An arginine on a surface loop, with a second arginine right beside it, marks this site on a SAM-dependent chlorinase/fluorinase from Saprospirales. The binder is a nanobody, and both chains are numbered sequentially rather than by any antibody scheme. All structures and binding effects here are computed, not measured, and may be mistaken.

Target: MNFSDVCNCLVKAVRHLVQELPLTDLGAPVEDMVQRITFQPVISPSQIRGAVIYIDHFDNVTVNITRELFERVGRGRQFQLYFRRHDPITKLSTHYNDVPIGETLCLFNSDYLELSINMGKAAEMLGLKIEDTVQIDFMD

Starting nanobody: DVQLQASGGGSVQAGGSLRLSCVASQNISDFDIVGWYRQVPGSQRERVALIEDGEASYAGSVEGRFTISRDNAKNSIYLQMNNLKPEDSAVYYCRAENYGYYWGQGTQVTVSS

Computed backbone of the complex, before any changes:
């Protein structure tokens, strides 16, 4: 395999991660590691169970739940967003300062659900890590 | 399929005590975290008490008054609530966590002044 083929393989792997596509066309050891990062949400008529897939430089937590999925399953119902150890989030924000400084919020950033703390380090302060479950229950 | 059955709620005067119980359908040690939450109508659920890795933790508003415990032999989680105040009136829910988040049916606690 020449250098060009290796570069093309890496580009395909990065593209799959960004698009959340299945990565089964990659090598087996890489496939196992990447599948741990690209989880598919579990969906029922009133619940979405997703997972933390990315923690950015600012310690914001990205979840594998898209706005489209949230709206399609939610159908405009009220919701309860659950994560480890903490009170549920029950309102969707549009800006980080929609909540007081130090409080937890959720919003959609580039189509994906994000958990953040206004002026805070969300993953560290909430104890969230890759693969932790984030669950949304829709009411009635 | 995880089921949690909460009980022990009721009406009590301020300063009184109640003990809540929650029985799990599977071994309680299968969960990383077990605990109690409460909800007042019109508000979100708030954490009351948790056990994680054998350590209990409490919301500041109940610390010193409430005690969470578990009994592995009875597959149960308890919340002993002492010196109850009217602001403790709520529906109380038990919760268990592992890969997913599982809730019991609520039990109403009403504290009259």
């Amino acid at each position: 395999m020449n250098f060009s083929d290796v570069c093309n393989c890496l580009v395909k792997a990065v593209r799959h991660l960004v698009q959340e596509l299945p990565l089964t066309d990659l090598g087996a050891p890489v496939e196992d590691m990447v599948q741990r990062i690209t989880f598919q949400p579990v969906i029922s008529p009133s619940q979405i169970r997703g997972a933390v897939i990315y923690i950015d430089h600012f310690d914001n937590v990205t979840v594998n739940i898209t706005r489209e999925l949230f709206e399609r399953v939610g159908r405009g119902r009220q919701f309860q967003l659950y994560f480890r150890r903490h009170d549920p989030i029950t309102k969707l924000s549009t800006h980080y300062n929609d909540v007081p400084i130090g409080e937890t919020l959720c919003l959609f950033n580039s189509d994906y659900l994000e958990l953040s703390i206004n002026m805070g380090k969300a993953a560290e302060m909430l104890g969230l890590k890759i693969e932790d479950t984030v669950q949304i229950d829709f009411m009635d | 399929d995880v089921q949690l059955q909460a009980s022990g709620g009721g009406s009590v005067q301020a300063g009184g005590s109640l003990r809540l119980s929650c029985v799990a359908s599977q071994n309680i040690s299968d969960f990383d975290i077990v605990g109690w939450y409460r909800q007042v109508p019109g508000s979100q659920r708030e954490r009351v008490a948790l056990i994680e890795d054998g350590e209990a933790s409490y919301a500041g508003s109940v610390e010193g008054r409430f005690t969470i415990s578990r009994d592995n032999a009875k597959n149960s989680i308890y919340l002993q609530m002492n010196n109850l105040k009217p602001e403790d009136s709520a529906v109380y829910y038990c919760r268990a966590e592992n890969y997913g988040y599982y809730w019991g049916q609520g039990t109403q606690v009403t504290v009259s002044s």

The arginine is the target's Arg85. At the start, the binder's Ile33 and Leu50 rest against it, Glu52 forms a salt bridge with it, and Asp32 pairs with the neighbouring Arg84. In the binder's CDR3, Arg95 and Glu97 hydrogen-bond to the loop's backbone, while Tyr101 lies between the loop and the adjoining strands. Each trial modifies the parent, meaning the best design so far.

The first trial puts lysine in place of Glu97 and asparagine in place of Tyr102, and predicted affinity decreases sharply. The model can no longer place the binder reliably. Glu97 accepts a hydrogen bond from the backbone of the target's Arg85, which lysine cannot do. That loss seems likelier to matter than Tyr102, which only grazes the target's Arg49.

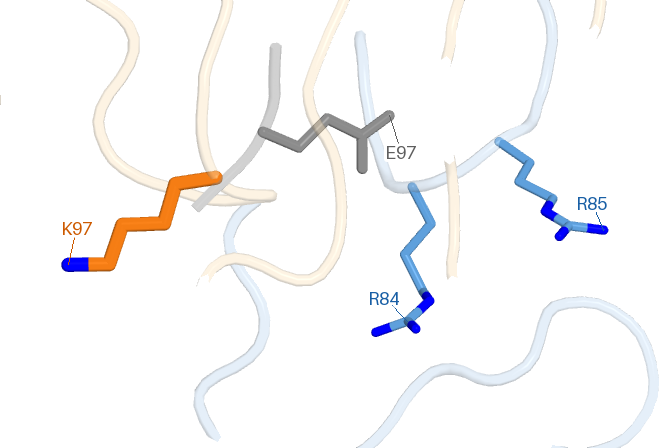
Lysine in place of Glu97 near Arg84 and Arg85, with the old side chain gray, the new one orange and target residues blue. In every panel, a dashed line is a polar contact in that particular model; the text counts only contacts that most of the models share.

Leucine in place of Ile28, with aspartate in place of Tyr99, is predicted to bind better. Position 28 makes no lasting contact either way, and position 99 keeps its backbone hydrogen bond to the target's Thr133. The gains lie elsewhere: Glu52 adds a salt bridge to Arg84, and the binder's Trp103 settles against the target's Pro88. Extra negative charge may suit this basic site, though neither change is tested alone. Both pass into the new parent.

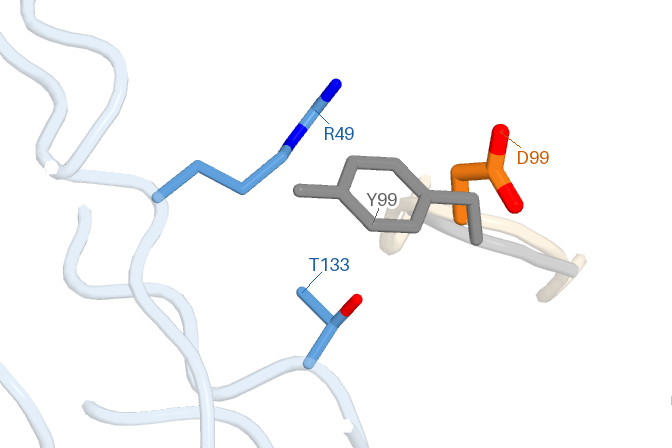
Aspartate in place of Tyr99, with the target's Arg49 and Thr133.

With glutamate in place of Ser57 and tyrosine back in place of Asp99, computed binding goes down steeply and no dependable pose remains. Ser57 has no stable contact to lose, and tyrosine makes the same backbone bond in the starting design, so the contacts do not explain this result.

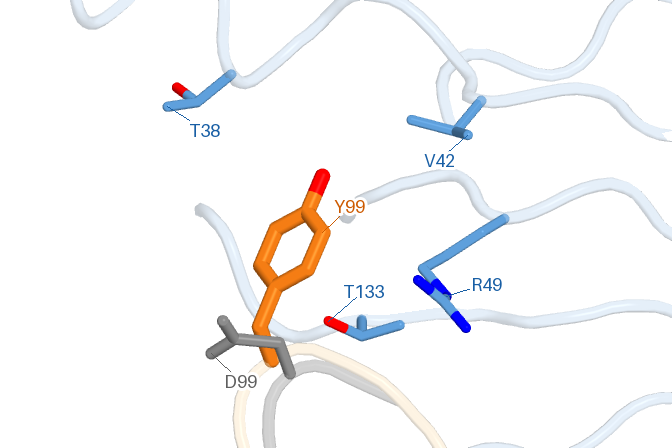
Tyrosine in place of Asp99, with the target's Thr38, Val42, Arg49 and Thr133.

Tyrosine in place of Asp32, with glutamine in place of Glu52, is predicted to be very harmful. The pose becomes uncertain, probably because both acids facing the target's arginines are gone. Glutamine has roughly glutamate's shape but lacks the charge for a salt bridge.

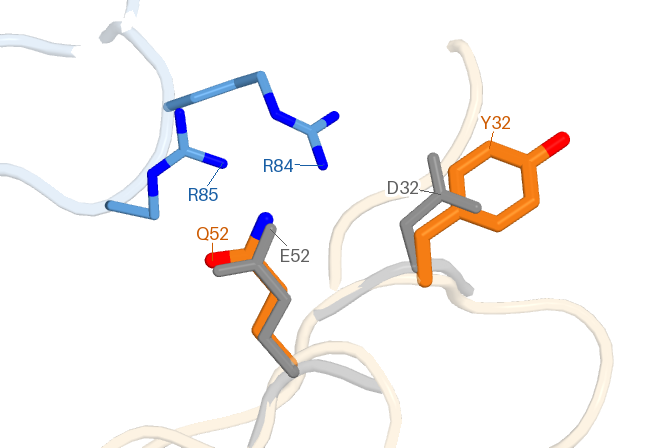
Tyrosine at 32 and glutamine at 52, laid onto the parent's pose near Arg84 and Arg85.

Next come leucine in place of Ile33 and tyrosine in place of Leu50, and the design is far less likely to bind, by the model. Both original residues lean on the target's Arg85, whose long side chain offers a hydrocarbon stem to pack against. Different branching or a bulky ring may spoil that fit.

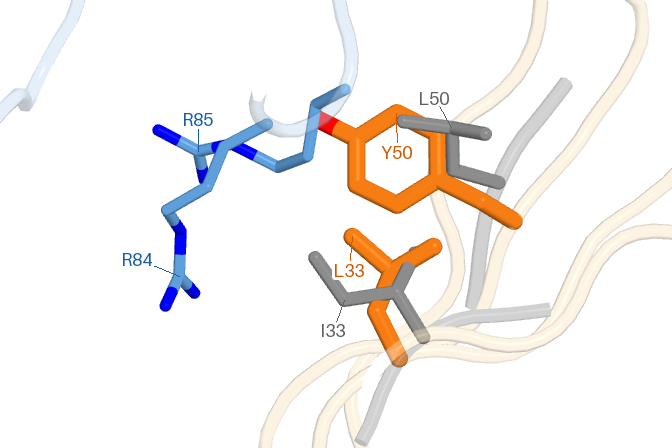
Leucine at 33 and tyrosine at 50, with the target's Arg84 and Arg85.

Alanine in place of Glu52, with phenylalanine in place of Tyr102, is predicted to bind much worse. Position 102, at the rim, loses only a hydroxyl. Alanine gives up the salt bridges to both target arginines and is too short to cover Arg85, making it the likelier cause.

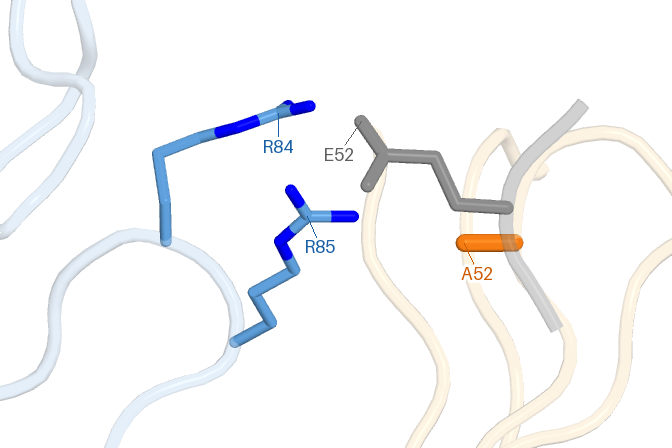
Alanine in place of Glu52, with the target's Arg84 and Arg85.

For tyrosine in place of Glu97 and glycine in place of Asp99, predicted affinity decreases greatly. The carboxylate that holds the backbone of the target's Arg85 is again missing. Glycine could still bond to Thr133 through its backbone, but its flexibility may loosen CDR3.

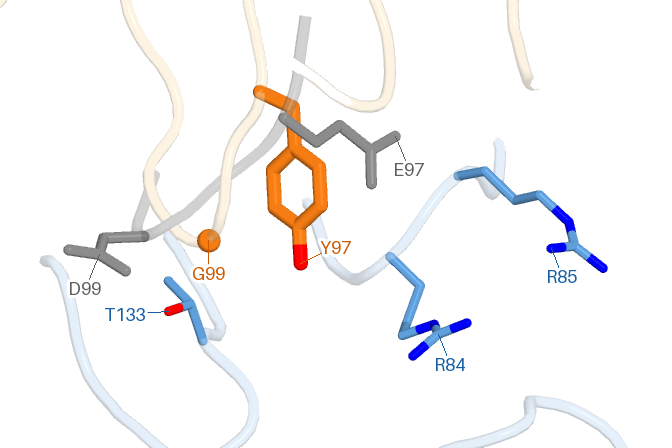
Tyrosine at 97 and glycine at 99, with the target's Arg84, Arg85 and Thr133.

Leucine in place of Asp99, with aspartate in place of Tyr101, sends computed binding far down. In the parent, Tyr101 lies against the target's Tyr82, Phe83, Arg84, Thr133 and Gln135, and hydrogen-bonds to the backbones of Arg84 and Thr133. A short, charged side chain is unlikely to fill that space, and the model finds no convincing alternative pose.

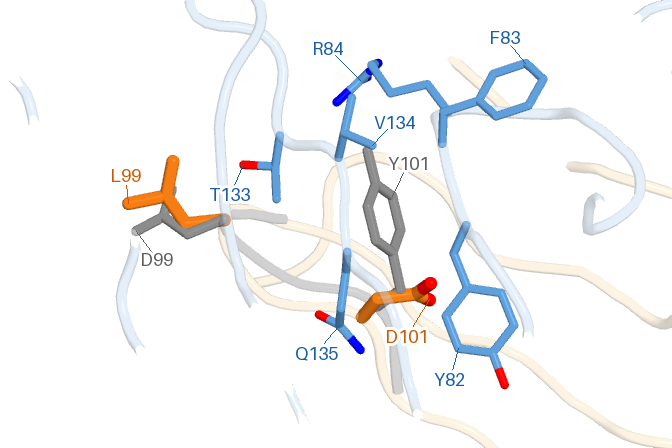
Leucine at 99 and aspartate at 101, laid onto the parent's pose near Tyr82 to Arg84 and Thr133 to Gln135.

Tyrosine in place of Arg95, with phenylalanine in place of Tyr101, is predicted to be strongly harmful. Arg95 donates hydrogen bonds to the backbones of the target's Phe83 and His86, an arrangement tyrosine can hardly copy. Phenylalanine keeps the ring at 101 but drops its hydrogen-bonding hydroxyl. Either loss could be responsible.

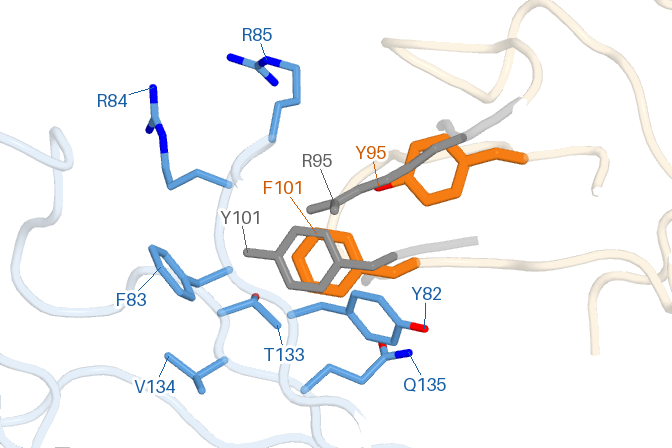
Tyrosine at 95 and phenylalanine at 101, with the target's Tyr82 to Arg85 and Thr133 to Gln135.

Phenylalanine in place of Tyr101 returns, now with tyrosine in place of Ile33, and is predicted to bind far worse. Arg95 is intact this time, which adds suspicion to the missing hydroxyl, although a large ring at 33 could also crowd the target's Arg85.

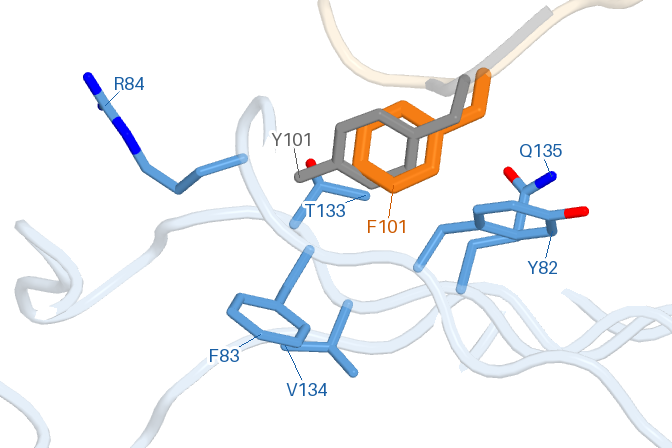
Phenylalanine in place of Tyr101, with the target's Tyr82 to Arg84 and Thr133 to Gln135.

With lysine in place of Ser57 and, again, phenylalanine in place of Tyr101, the design is much less likely to bind, by the model. Ser57 makes no regular contact, so the hydroxyl remains the common suspect. Even here it is not isolated, since lysine adds positive charge against a basic site.

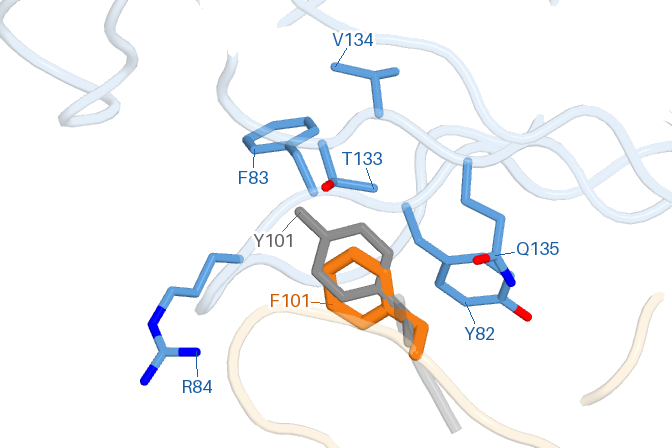
Phenylalanine in place of Tyr101, shown with target residues including Tyr82, Arg84 and Thr133.

Alanine in place of Glu52, with aspartate in place of Arg95, brings a large decrease in predicted affinity. The salt bridges from 52 are impossible, and aspartate cannot donate hydrogen bonds to the target's backbone carbonyls. An acid that suits an arginine side chain need not suit the backbone beside it.

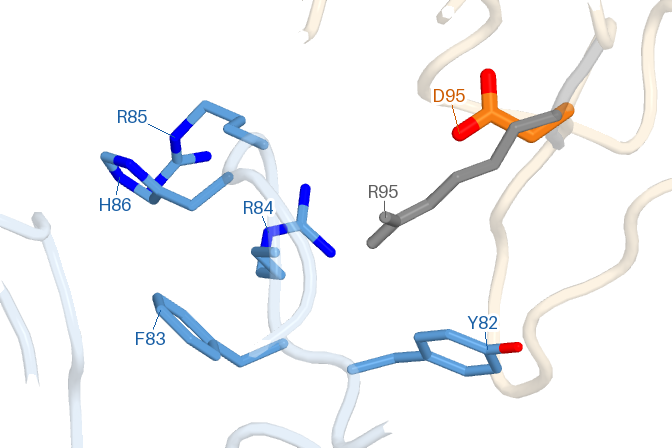
Aspartate in place of Arg95, laid onto the parent's pose near Tyr82 to His86.

Glycine in place of both Asp32 and Tyr101 is predicted to be severely harmful. Removing these side chains takes away a salt bridge to the target's Arg84 and the binder's broadest packing surface, which plausibly explains why no trustworthy pose emerges.

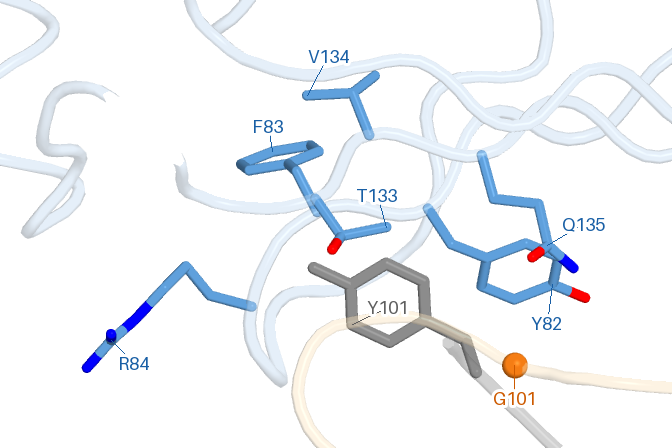
Glycine in place of Tyr101, with the target's Tyr82 to Arg84 and Thr133 to Gln135.

With leucine in place of Asp32 and methionine in place of Tyr101, computed binding again goes down heavily. Leucine cannot pair with the charge of the target's Arg84, and methionine offers bulk without a flat ring or hydroxyl. Hydrophobic surface alone appears to be a poor substitute.

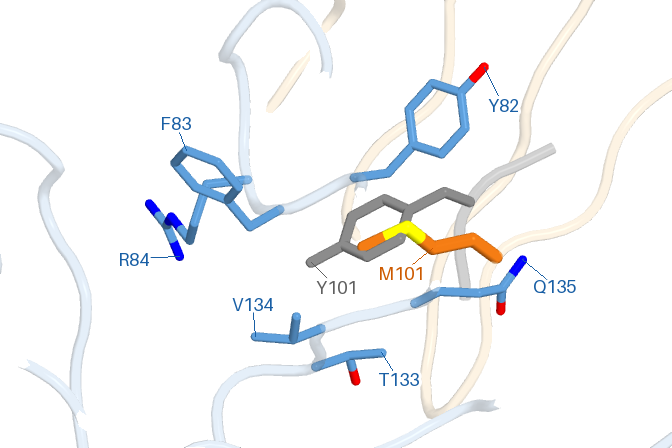
Methionine in place of Tyr101, with the target's Tyr82 to Arg84 and Thr133 to Gln135.

Isoleucine in place of Leu50, with lysine in place of Glu97, is predicted to bind far worse. Isoleucine may shift the packing against the target's Arg85, but lysine is the more drastic change, removing a hydrogen-bond acceptor and bringing like charge toward the arginines.

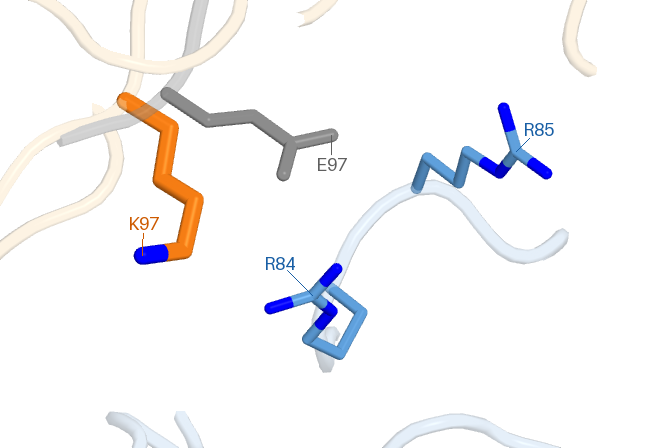
Lysine in place of Glu97, with the target's Arg84 and Arg85.

Arginine in place of Gly100, with glutamate in place of Tyr101, is far less likely to bind, by the model. Gly100 just brushes the target's Arg49, Thr133 and Gln135, so a long cation may meet crowding or repulsion there. Glutamate also forfeits the ring at 101.

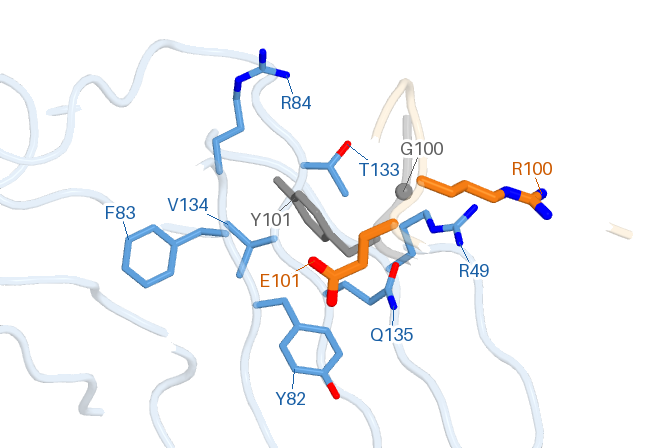
Arginine at 100 and glutamate at 101, laid onto the parent's pose near Arg49, Tyr82 to Arg84 and Thr133 to Gln135.

With lysine in place of Glu55 and glutamate in place of Ser57, predicted affinity increases, and both changes are kept. Position 55 stays out of steady contact, while Glu57 forms a new salt bridge with the target's Arg85. The binder's framework Arg47 gains a hydrogen bond to that residue's backbone, at the price of bringing like charges close. The new bridge is a plausible cause, but Glu57 fares badly earlier, alongside Tyr99 and Glu55, so context seems to matter.

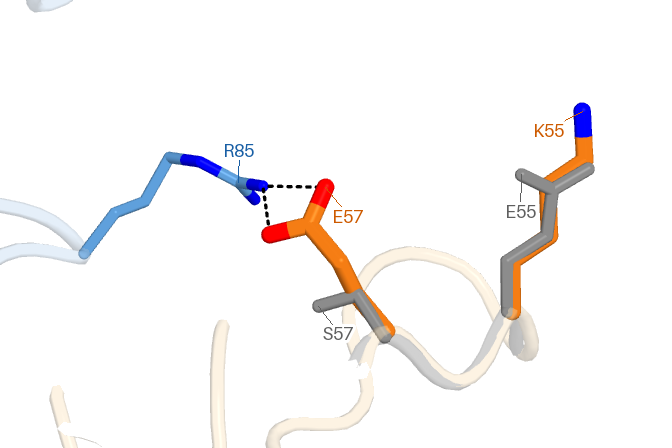
Lysine at 55 and glutamate at 57, with the target's Arg85.

This design is the best overall and is predicted to bind far better than the start, with a confidently modelled interface. It carries Leu28, Lys55, Glu57 and Asp99.

Final nanobody: DVQLQASGGGSVQAGGSLRLSCVASQNLSDFDIVGWYRQVPGSQRERVALIEDGKAEYAGSVEGRFTISRDNAKNSIYLQMNNLKPEDSAVYYCRAENDGYYWGQGTQVTVSS

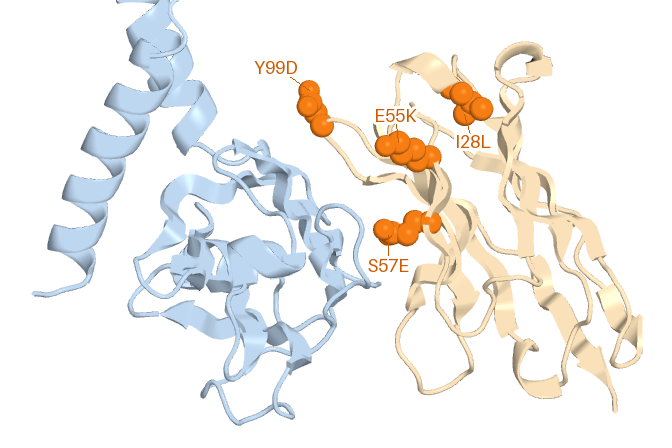
The final complex, with the target pale blue, the binder pale orange and side chains that differ from the start as orange spheres.

The predictions favor a binder that meets the target's Arg84 and Arg85 with acids at 52 and 57, and with aliphatic side chains at 33 and 50. Asp32 may be less central, since its salt bridge is absent from the final model. The loop's backbone calls for a donor, Arg95, and an acceptor, Glu97. Tyrosine is favored at 101, supplying both ring and hydroxyl, with Asp99 holding Thr133 through its backbone and framework Trp103 covering Tyr82 and Pro88. Because the changes come in pairs, these single-position preferences are inferences. They argue against neutralizing or reversing the acids at 52 and 97, adding bulky rings at 33 or 50, and replacing Arg95 or Tyr101, even with a close relative.